Shaping a minibinder against a cupin domain

An arginine sits in the strands of our target, a cupin type-2 domain-containing protein, bringing a positive charge to a site that also holds phenylalanine, valine and isoleucine side chains. Facing it is a helical minibinder of 76 residues.

The target sequence is: MKEFPKFMRSERNHINASQQNTKDIDGYYFEGNDGSQMAFWTSYADRDSKEQIHEFDEYTVCVEGEYVEIFNGVEHVLKPGEEVFVPKGTPHHGRVKAGTRTIHCFGGKRIDQ

The starting binder is: MSLSEQALQAVIALTGKSEEEARDILYEIVDYIYEVLKEYGVTGEDPDSYELGHSPSARRPVRRVLRFIVRLAKAR

Here is the predicted structure of the unmutated complex.
Amino acid sequence: MKEFPKFMRSERNHINASQQNTKDIDGYYFEGNDGSQMAFWTSYADRDSKEQIHEFDEYTVCVEGEYVEIFNGVEHVLKPGEEVFVPKGTPHHGRVKAGTRTIHCFGGKRIDQ
Amino acid sequence: MSLSEQALQAVIALTGKSEEEARDILYEIVDYIYEVLKEYGVTGEDPDSYELGHSPSARRPVRRVLRFIVRLAKAR
Repeated sequence: MKEFPKFMRSERNHINASQQNTKDIDGYYFEGNDGSQMAFWTSYADRDSKEQIHEFDEYTVCVEGEYVEIFNGVEHVLKPGEEVFVPKGTPHHGRVKAGTRTIHCFGGKRIDQ
Repeated sequence: MSLSEQALQAVIALTGKSEEEARDILYEIVDYIYEVLKEYGVTGEDPDSYELGHSPSARRPVRRVLRFIVRLAKAR
């Protein structure tokens, strides 16, 4: 499994179980000038997420494994190289297989540290 | 200015690093996406047609991530 990019592997960018997520997820993020964020995430276990609604748009690309985003009555199953866009204000939930790597581009502050 | 050049300027602005260091960062992000997708046999069309990435299937997610990097550097 490919390591996270070296430039982002500092504690200040770390998304770990003790901060926001379960021990089954690890990740790093980069915050832009307007508070938007880009996060690289690895899931170590199969996981279902609860329904969420963001005050910002979200673009997600699956790099490895399988990621599923469910909204507007449709399951958007992402294989590696596939992508999905969730508009601001859209109720969505998902599931992910263990070993899945995704990049999430959030139009606002998703990770709170 | 090409998307790749725009993304490089964005990384410089966001990190304050030298052009050489910012280029290494940018390539590390691209390599992360491309090398993983290549392992899954993501098929390409003509490898000679674009700036970054060799496979057309890998070029779309790379391009979208680069566009988002450019956005990260924008003032509000």

All structures and binding effects here are predictions, and experiments might show otherwise. At the outset, the binder's second helix lies across target Pro5, Phe7 and Val63, and its fourth helix covers target Met38, Val61 and Cys105. Each variant makes substitutions in the current lead, the best binder so far.

We begin with p.Glu28Met/p.Asp31Trp, and predicted binding is greatly reduced. Glu28, in the binder's second helix, rests against target Pro5 and Lys6 and hydrogen-bonds to the Lys6 backbone, while binder Asp31 only grazes target Lys2. Methionine would be a poor partner for that bond, but the variant cannot be placed reliably, so the cause stays open.

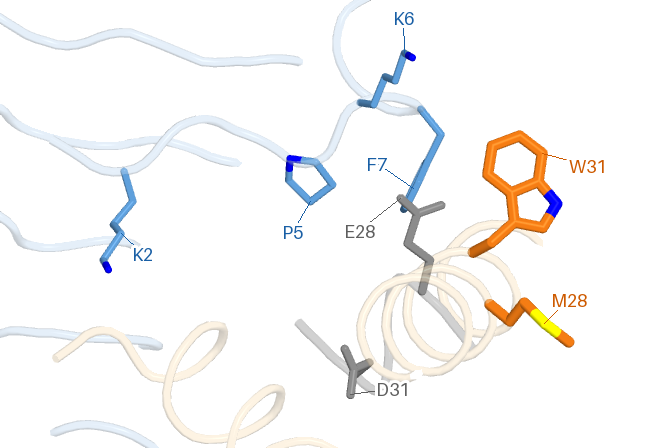
Here is p.Glu28Met/p.Asp31Trp, with old side chains gray, new ones orange, and target Lys2, Pro5, Lys6 and Phe7 blue. Only one of the repeated predictions is pictured each time, with dashes for its possible hydrogen bonds; the text goes by what most predictions agree on, which may be fewer bonds.

Next, p.Glu28Met/p.Tyr32Asn comes out far behind in the prediction. Binder Tyr32 nestles among target Lys2, Pro5, Phe40, Val63 and Ile103 and hydrogen-bonds to that arginine, Arg101. Asparagine is probably too small for this space, though again there is no dependable model, and Glu28 is also gone.

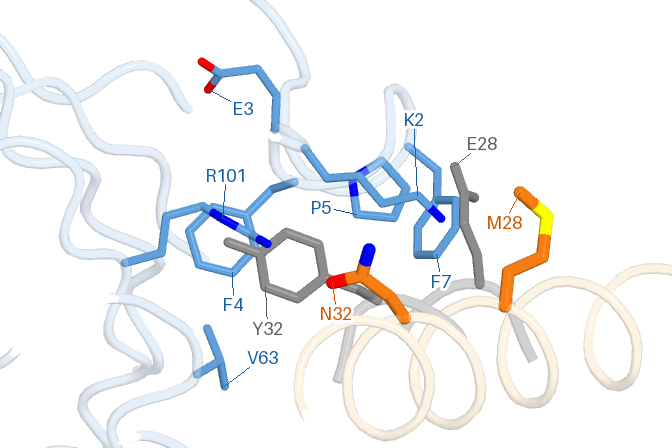
We see p.Glu28Met/p.Tyr32Asn with target Pro5, Phe7, Val63 and Arg101.

With p.Asp31Glu/p.Arg64Glu, predicted binding is essentially unchanged. Binder Glu31 finds no lasting partner. In the fourth helix, position 64 still touches target Tyr59 but gives up its salt bridge to target Glu83, which suggests that this bridge is dispensable. The starting design remains the current lead.

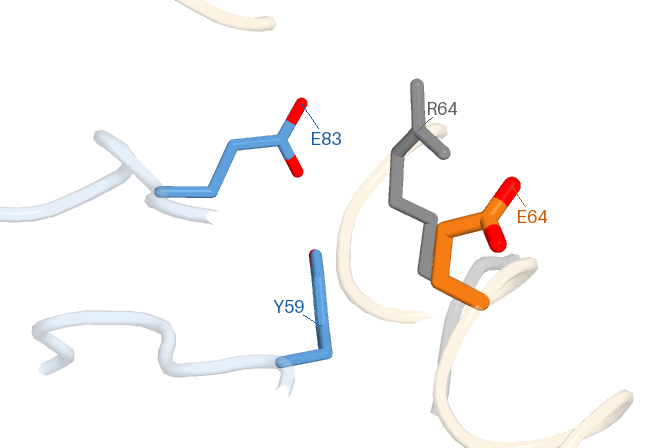
This is p.Arg64Glu beside target Tyr59 and Glu83.

With p.Leu14Phe/p.Arg63Phe, predicted binding is greatly improved. In the first helix, binder Leu14 reaches only target Phe30; phenylalanine adds target Gly32 and Met38, plus a backbone hydrogen bond with Asn33. In the fourth helix, binder Arg63 has no stable partner, whereas Phe63 lies against target Asp57, Glu58, Tyr59, Cys105 and Gly107. The binder also shifts position. Both rings plausibly bury more surface, though we cannot divide the credit. This becomes the current lead.

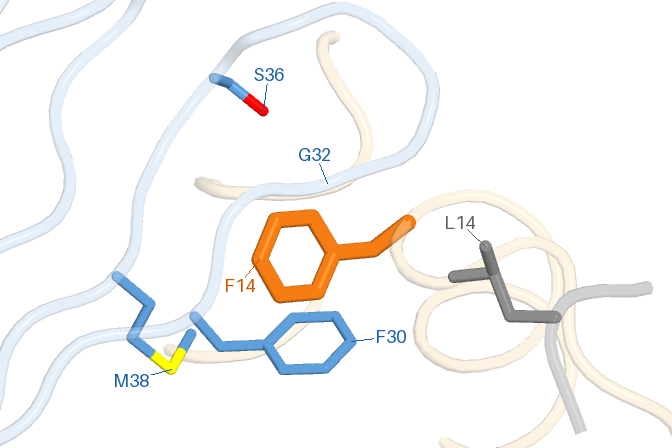
Target Phe30, Gly32, Ser36 and Met38 accompany p.Leu14Phe, with the old binder overlaid on the new pose.

The variant p.Glu28Asp/p.Phe63Asp is predicted to be very harmful. Binder Glu28 now hydrogen-bonds to the backbone of target Lys6 and Phe7, which the shorter aspartate scarcely reaches. Binder Asp63 loses the ring's contacts, perhaps repelled by target Asp57 and Glu58, and the binder moves.

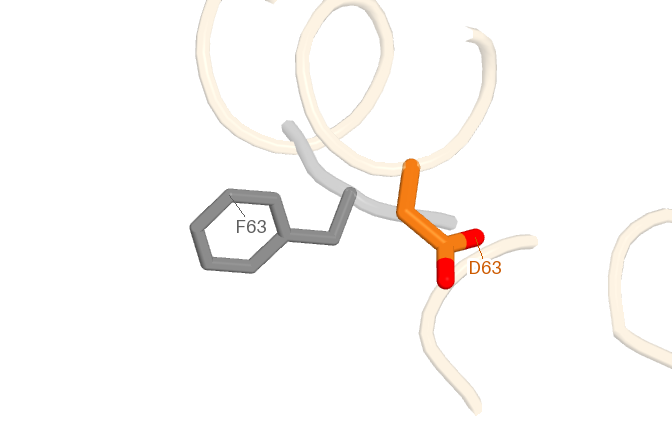
Here p.Phe63Asp appears with the old binder overlaid on the new pose and no target residue near enough to draw.

The pair p.Lys17Arg/p.Arg67Lys is predicted to be harmless, with no real gain. Binder loop position 17 still leans on target Phe30, and position 67 still brushes target Tyr59. Both exchanges preserve charge, and the current lead stays.

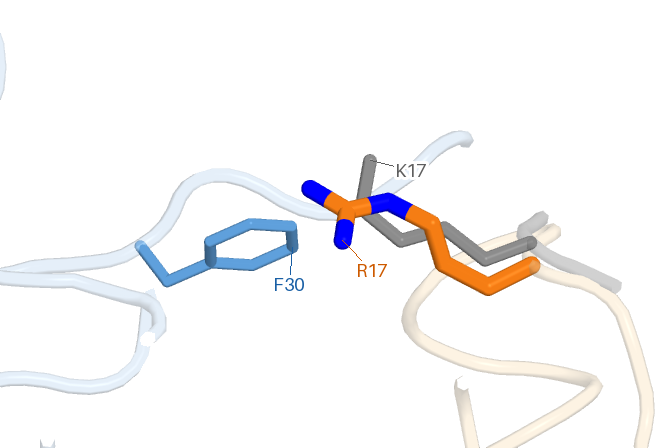
This view shows p.Lys17Arg with target Phe30.

For p.Phe14Ile/p.Leu37Asp, predicted binding is sharply reduced. Binder Ile14 merely skims target Phe30 and Glu31, while Asp37, in the second helix, loses leucine's contact with target Pro80. The binder shifts, and losing nonpolar packing in separate places is a likely cause of the drop.

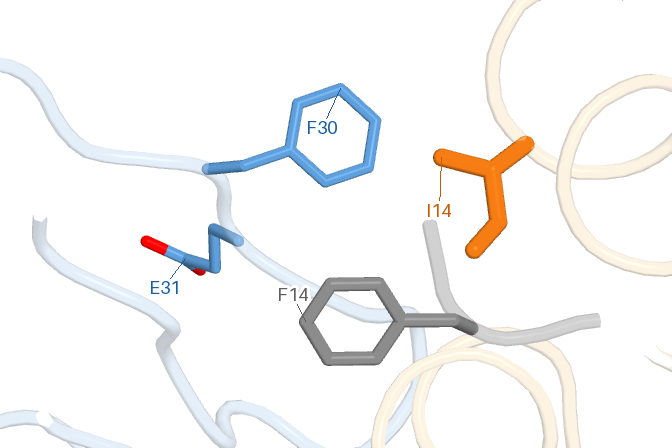
We see p.Phe14Ile by target Phe30 and Glu31, with the old binder overlaid on the new pose.

Now p.Val36Phe/p.Val62Ala comes out ahead in the prediction. In the second helix, binder Phe36 keeps valine's contacts with target Val63 and Glu64 and extends to Lys2 and Arg101, whose long, positively charged side chains can suit an aromatic face. Binder position 62 keeps target Cys105 but lets go of Ser36 and Met38. Either substitution could be responsible, and both enter the current lead.

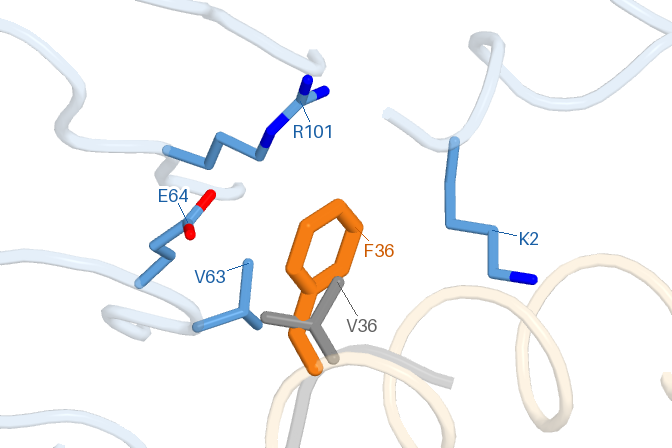
Here is p.Val36Phe with target Lys2, Val63, Glu64 and Arg101.

Predicted binding for p.Ile29Lys/p.Leu52Met is greatly reduced. Binder position 29 still meets target Phe7 and Phe40, and position 52, in the third helix, still meets target Tyr59 and Phe85, so these contacts explain little. Burying lysine's charge may be costly. Elsewhere, binder Glu28 loses its bond to the target backbone, and binder Arg71 its salt bridge to target Glu83.

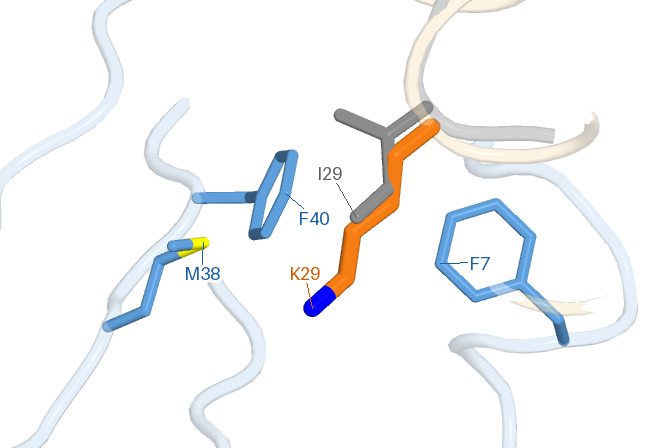
Target Phe7, Met38 and Phe40 are drawn with p.Ile29Lys.

The combination p.Leu52Met/p.Leu66Arg falls far behind in the prediction. Binder Leu66, in the fourth helix, covers target Tyr59, Val61, Ile103 and Cys105, a largely nonpolar patch that probably suits arginine poorly. The binder moves, and neither new residue holds a contact. Since Met52 appears in this variant and the previous one, it may share the blame.

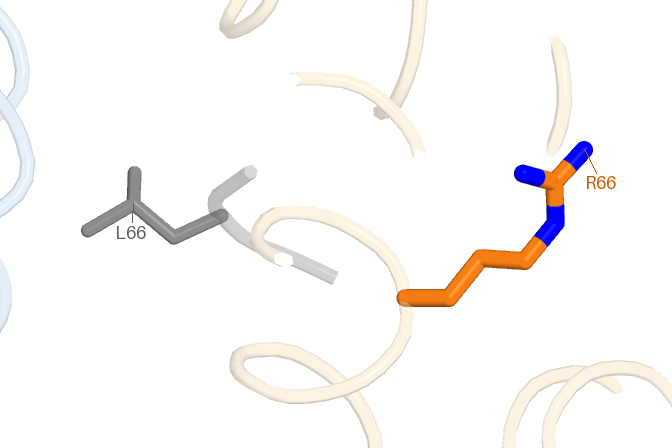
This is p.Leu66Arg, with the old binder overlaid on the new pose and no target residue within drawing range.

Then p.Glu28Phe/p.Tyr32Ile is predicted to be strongly harmful. Binder Phe28 touches target Pro5 and Phe7, but its ring cannot replace glutamate's hydrogen bond. Binder Ile32 retains only target Pro5, giving up Glu3, Phe40, Ile103 and the bond to Arg101. Nonpolar character alone seems insufficient here.

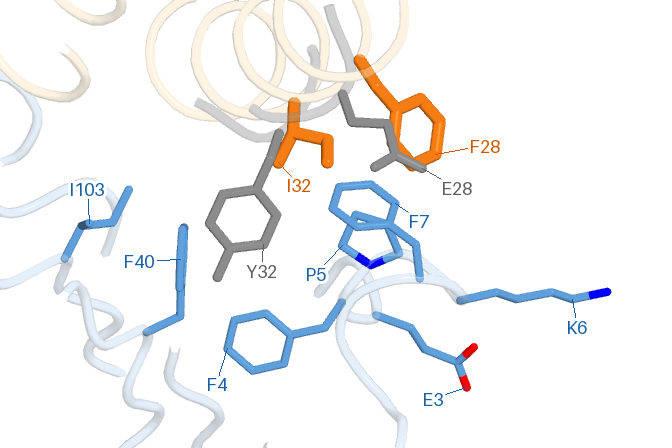
We see p.Glu28Phe/p.Tyr32Ile with target Pro5, Lys6, Phe7, Phe40 and Ile103.

With p.Phe14Leu/p.Tyr50Arg, predicted binding is reduced. Binder Leu14 holds target Phe30 but loses Gly32 and Met38. In the third helix, binder Tyr50 lies along target Tyr59, Glu83, Val84 and Phe85, bonding to the Phe85 backbone, and arginine keeps none of this. Either missing ring could account for the result.

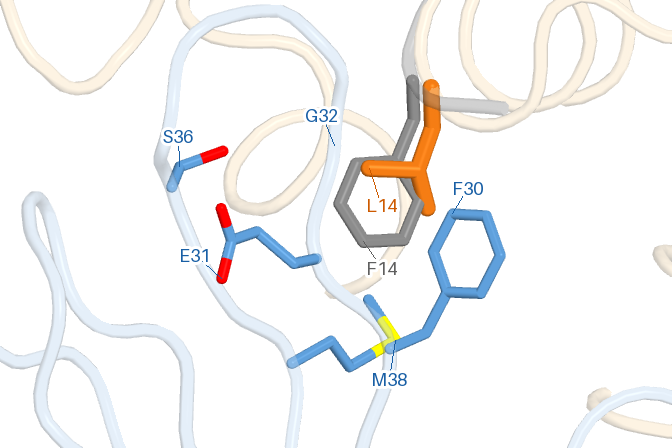
Here p.Phe14Leu appears with target Phe30, Gly32 and Met38.

The variant p.Tyr32Leu/p.Val42Met comes out behind in the prediction. Binder Leu32 keeps target Glu3 and Pro5 but loses Phe40, Ile103 and Arg101, presumably for want of tyrosine's length and hydroxyl. Binder loop position 42 loses only a faint touch on target Pro80.

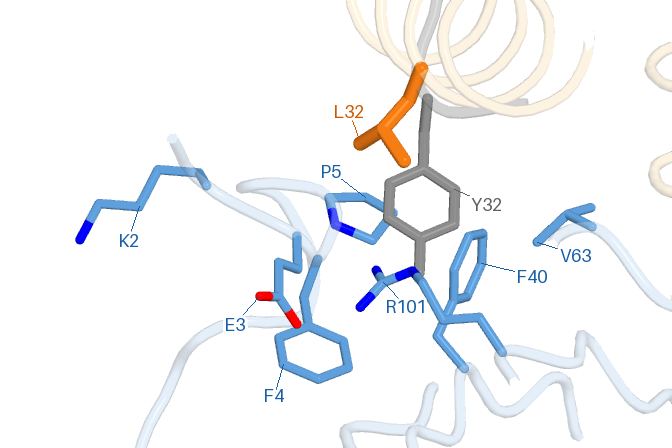
This view shows p.Tyr32Leu with target Glu3, Pro5, Phe40 and Arg101.

The pair p.Val30Leu/p.Gly53Val is predicted to be helpful. Neither position, in the second and third helices respectively, holds a target contact before or after, so direct contacts do not explain it. The larger side chains may steady the binder's own fold. Elsewhere, binder Tyr32 gains target Phe4 and binder Ala62 gains target Ser36, while binder Ser55 loses a hydrogen bond to target Asp57. Both substitutions join the current lead.

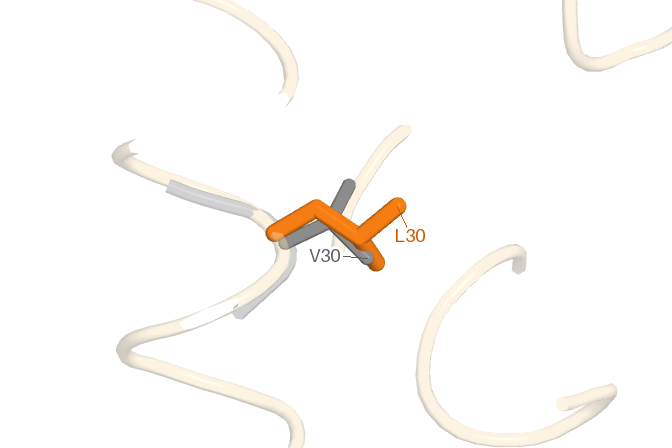
Here is p.Val30Leu, with no target residue close enough to show.

For p.Thr15Ser/p.Tyr32Ala, predicted binding is much reduced. Binder Thr15 rests on target Phe30, which serine only grazes. Binder Ala32 hardly reaches the residues that surround the tyrosine ring and cannot bond to target Arg101, probably leaving a gap.

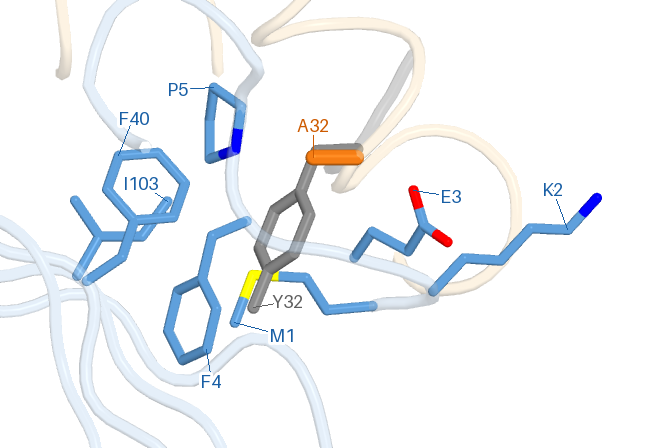
Target Lys2, Pro5, Phe40 and Ile103 are among those drawn with p.Tyr32Ala.

The variant p.Ile33Phe/p.Glu51Val lands far behind in the prediction. Binder Phe33 keeps isoleucine's contacts with target Val63 and Ile103 and adds Val61, while binder position 51 loses target Phe85. Binder Leu37 also slips off target Val63, so the ring may crowd its neighbors, although we cannot separate the substitutions.

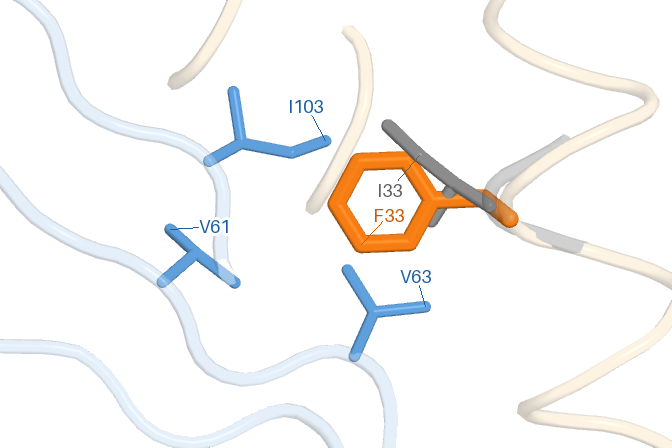
We see p.Ile33Phe with target Val61, Val63 and Ile103.

The best design overall therefore carries p.Leu14Phe/p.Val30Leu/p.Val36Phe/p.Gly53Val/p.Val62Ala/p.Arg63Phe, and its predicted binding is greatly improved over the start, with a confidently modelled interface.

Its sequence is: MSLSEQALQAVIAFTGKSEEEARDILYEILDYIYEFLKEYGVTGEDPDSYELVHSPSARRPAFRVLRFIVRLAKAR

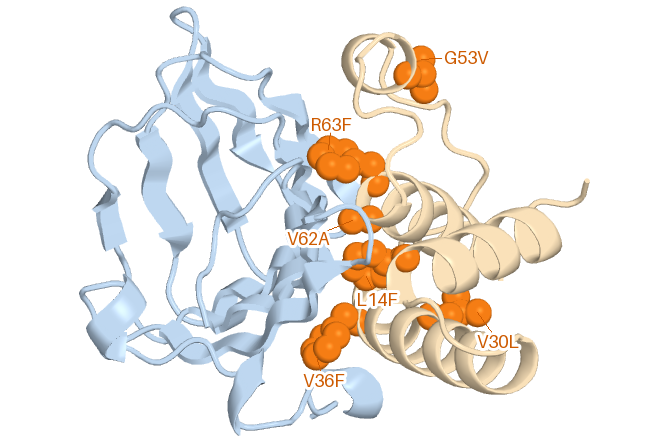
The whole final complex shows the target in pale blue, the binder in pale orange, and side chains that differ from the start as orange spheres.

So what does this target want? Remembering that substitutions always come in pairs here, the predictions favor phenylalanine at binder position 14 against target Phe30 and Met38, at 63 against target Tyr59 and Cys105, and at 36 against target Val63 and Arg101. They favor keeping binder Tyr32, which combines packing with a hydrogen bond, and binder Glu28, long enough to bond to the target backbone. They also favor aliphatic side chains at binder positions 29, 33, 37, 52 and 66, along with Tyr50, a small Ala62, and the Leu30 and Val53 pair away from direct contact.

What they disfavor is shrinking the binder's interface rings, putting charges at its packed positions 29, 37, 63 or 66, and possibly adding bulk at 33, where isoleucine already appears to fit.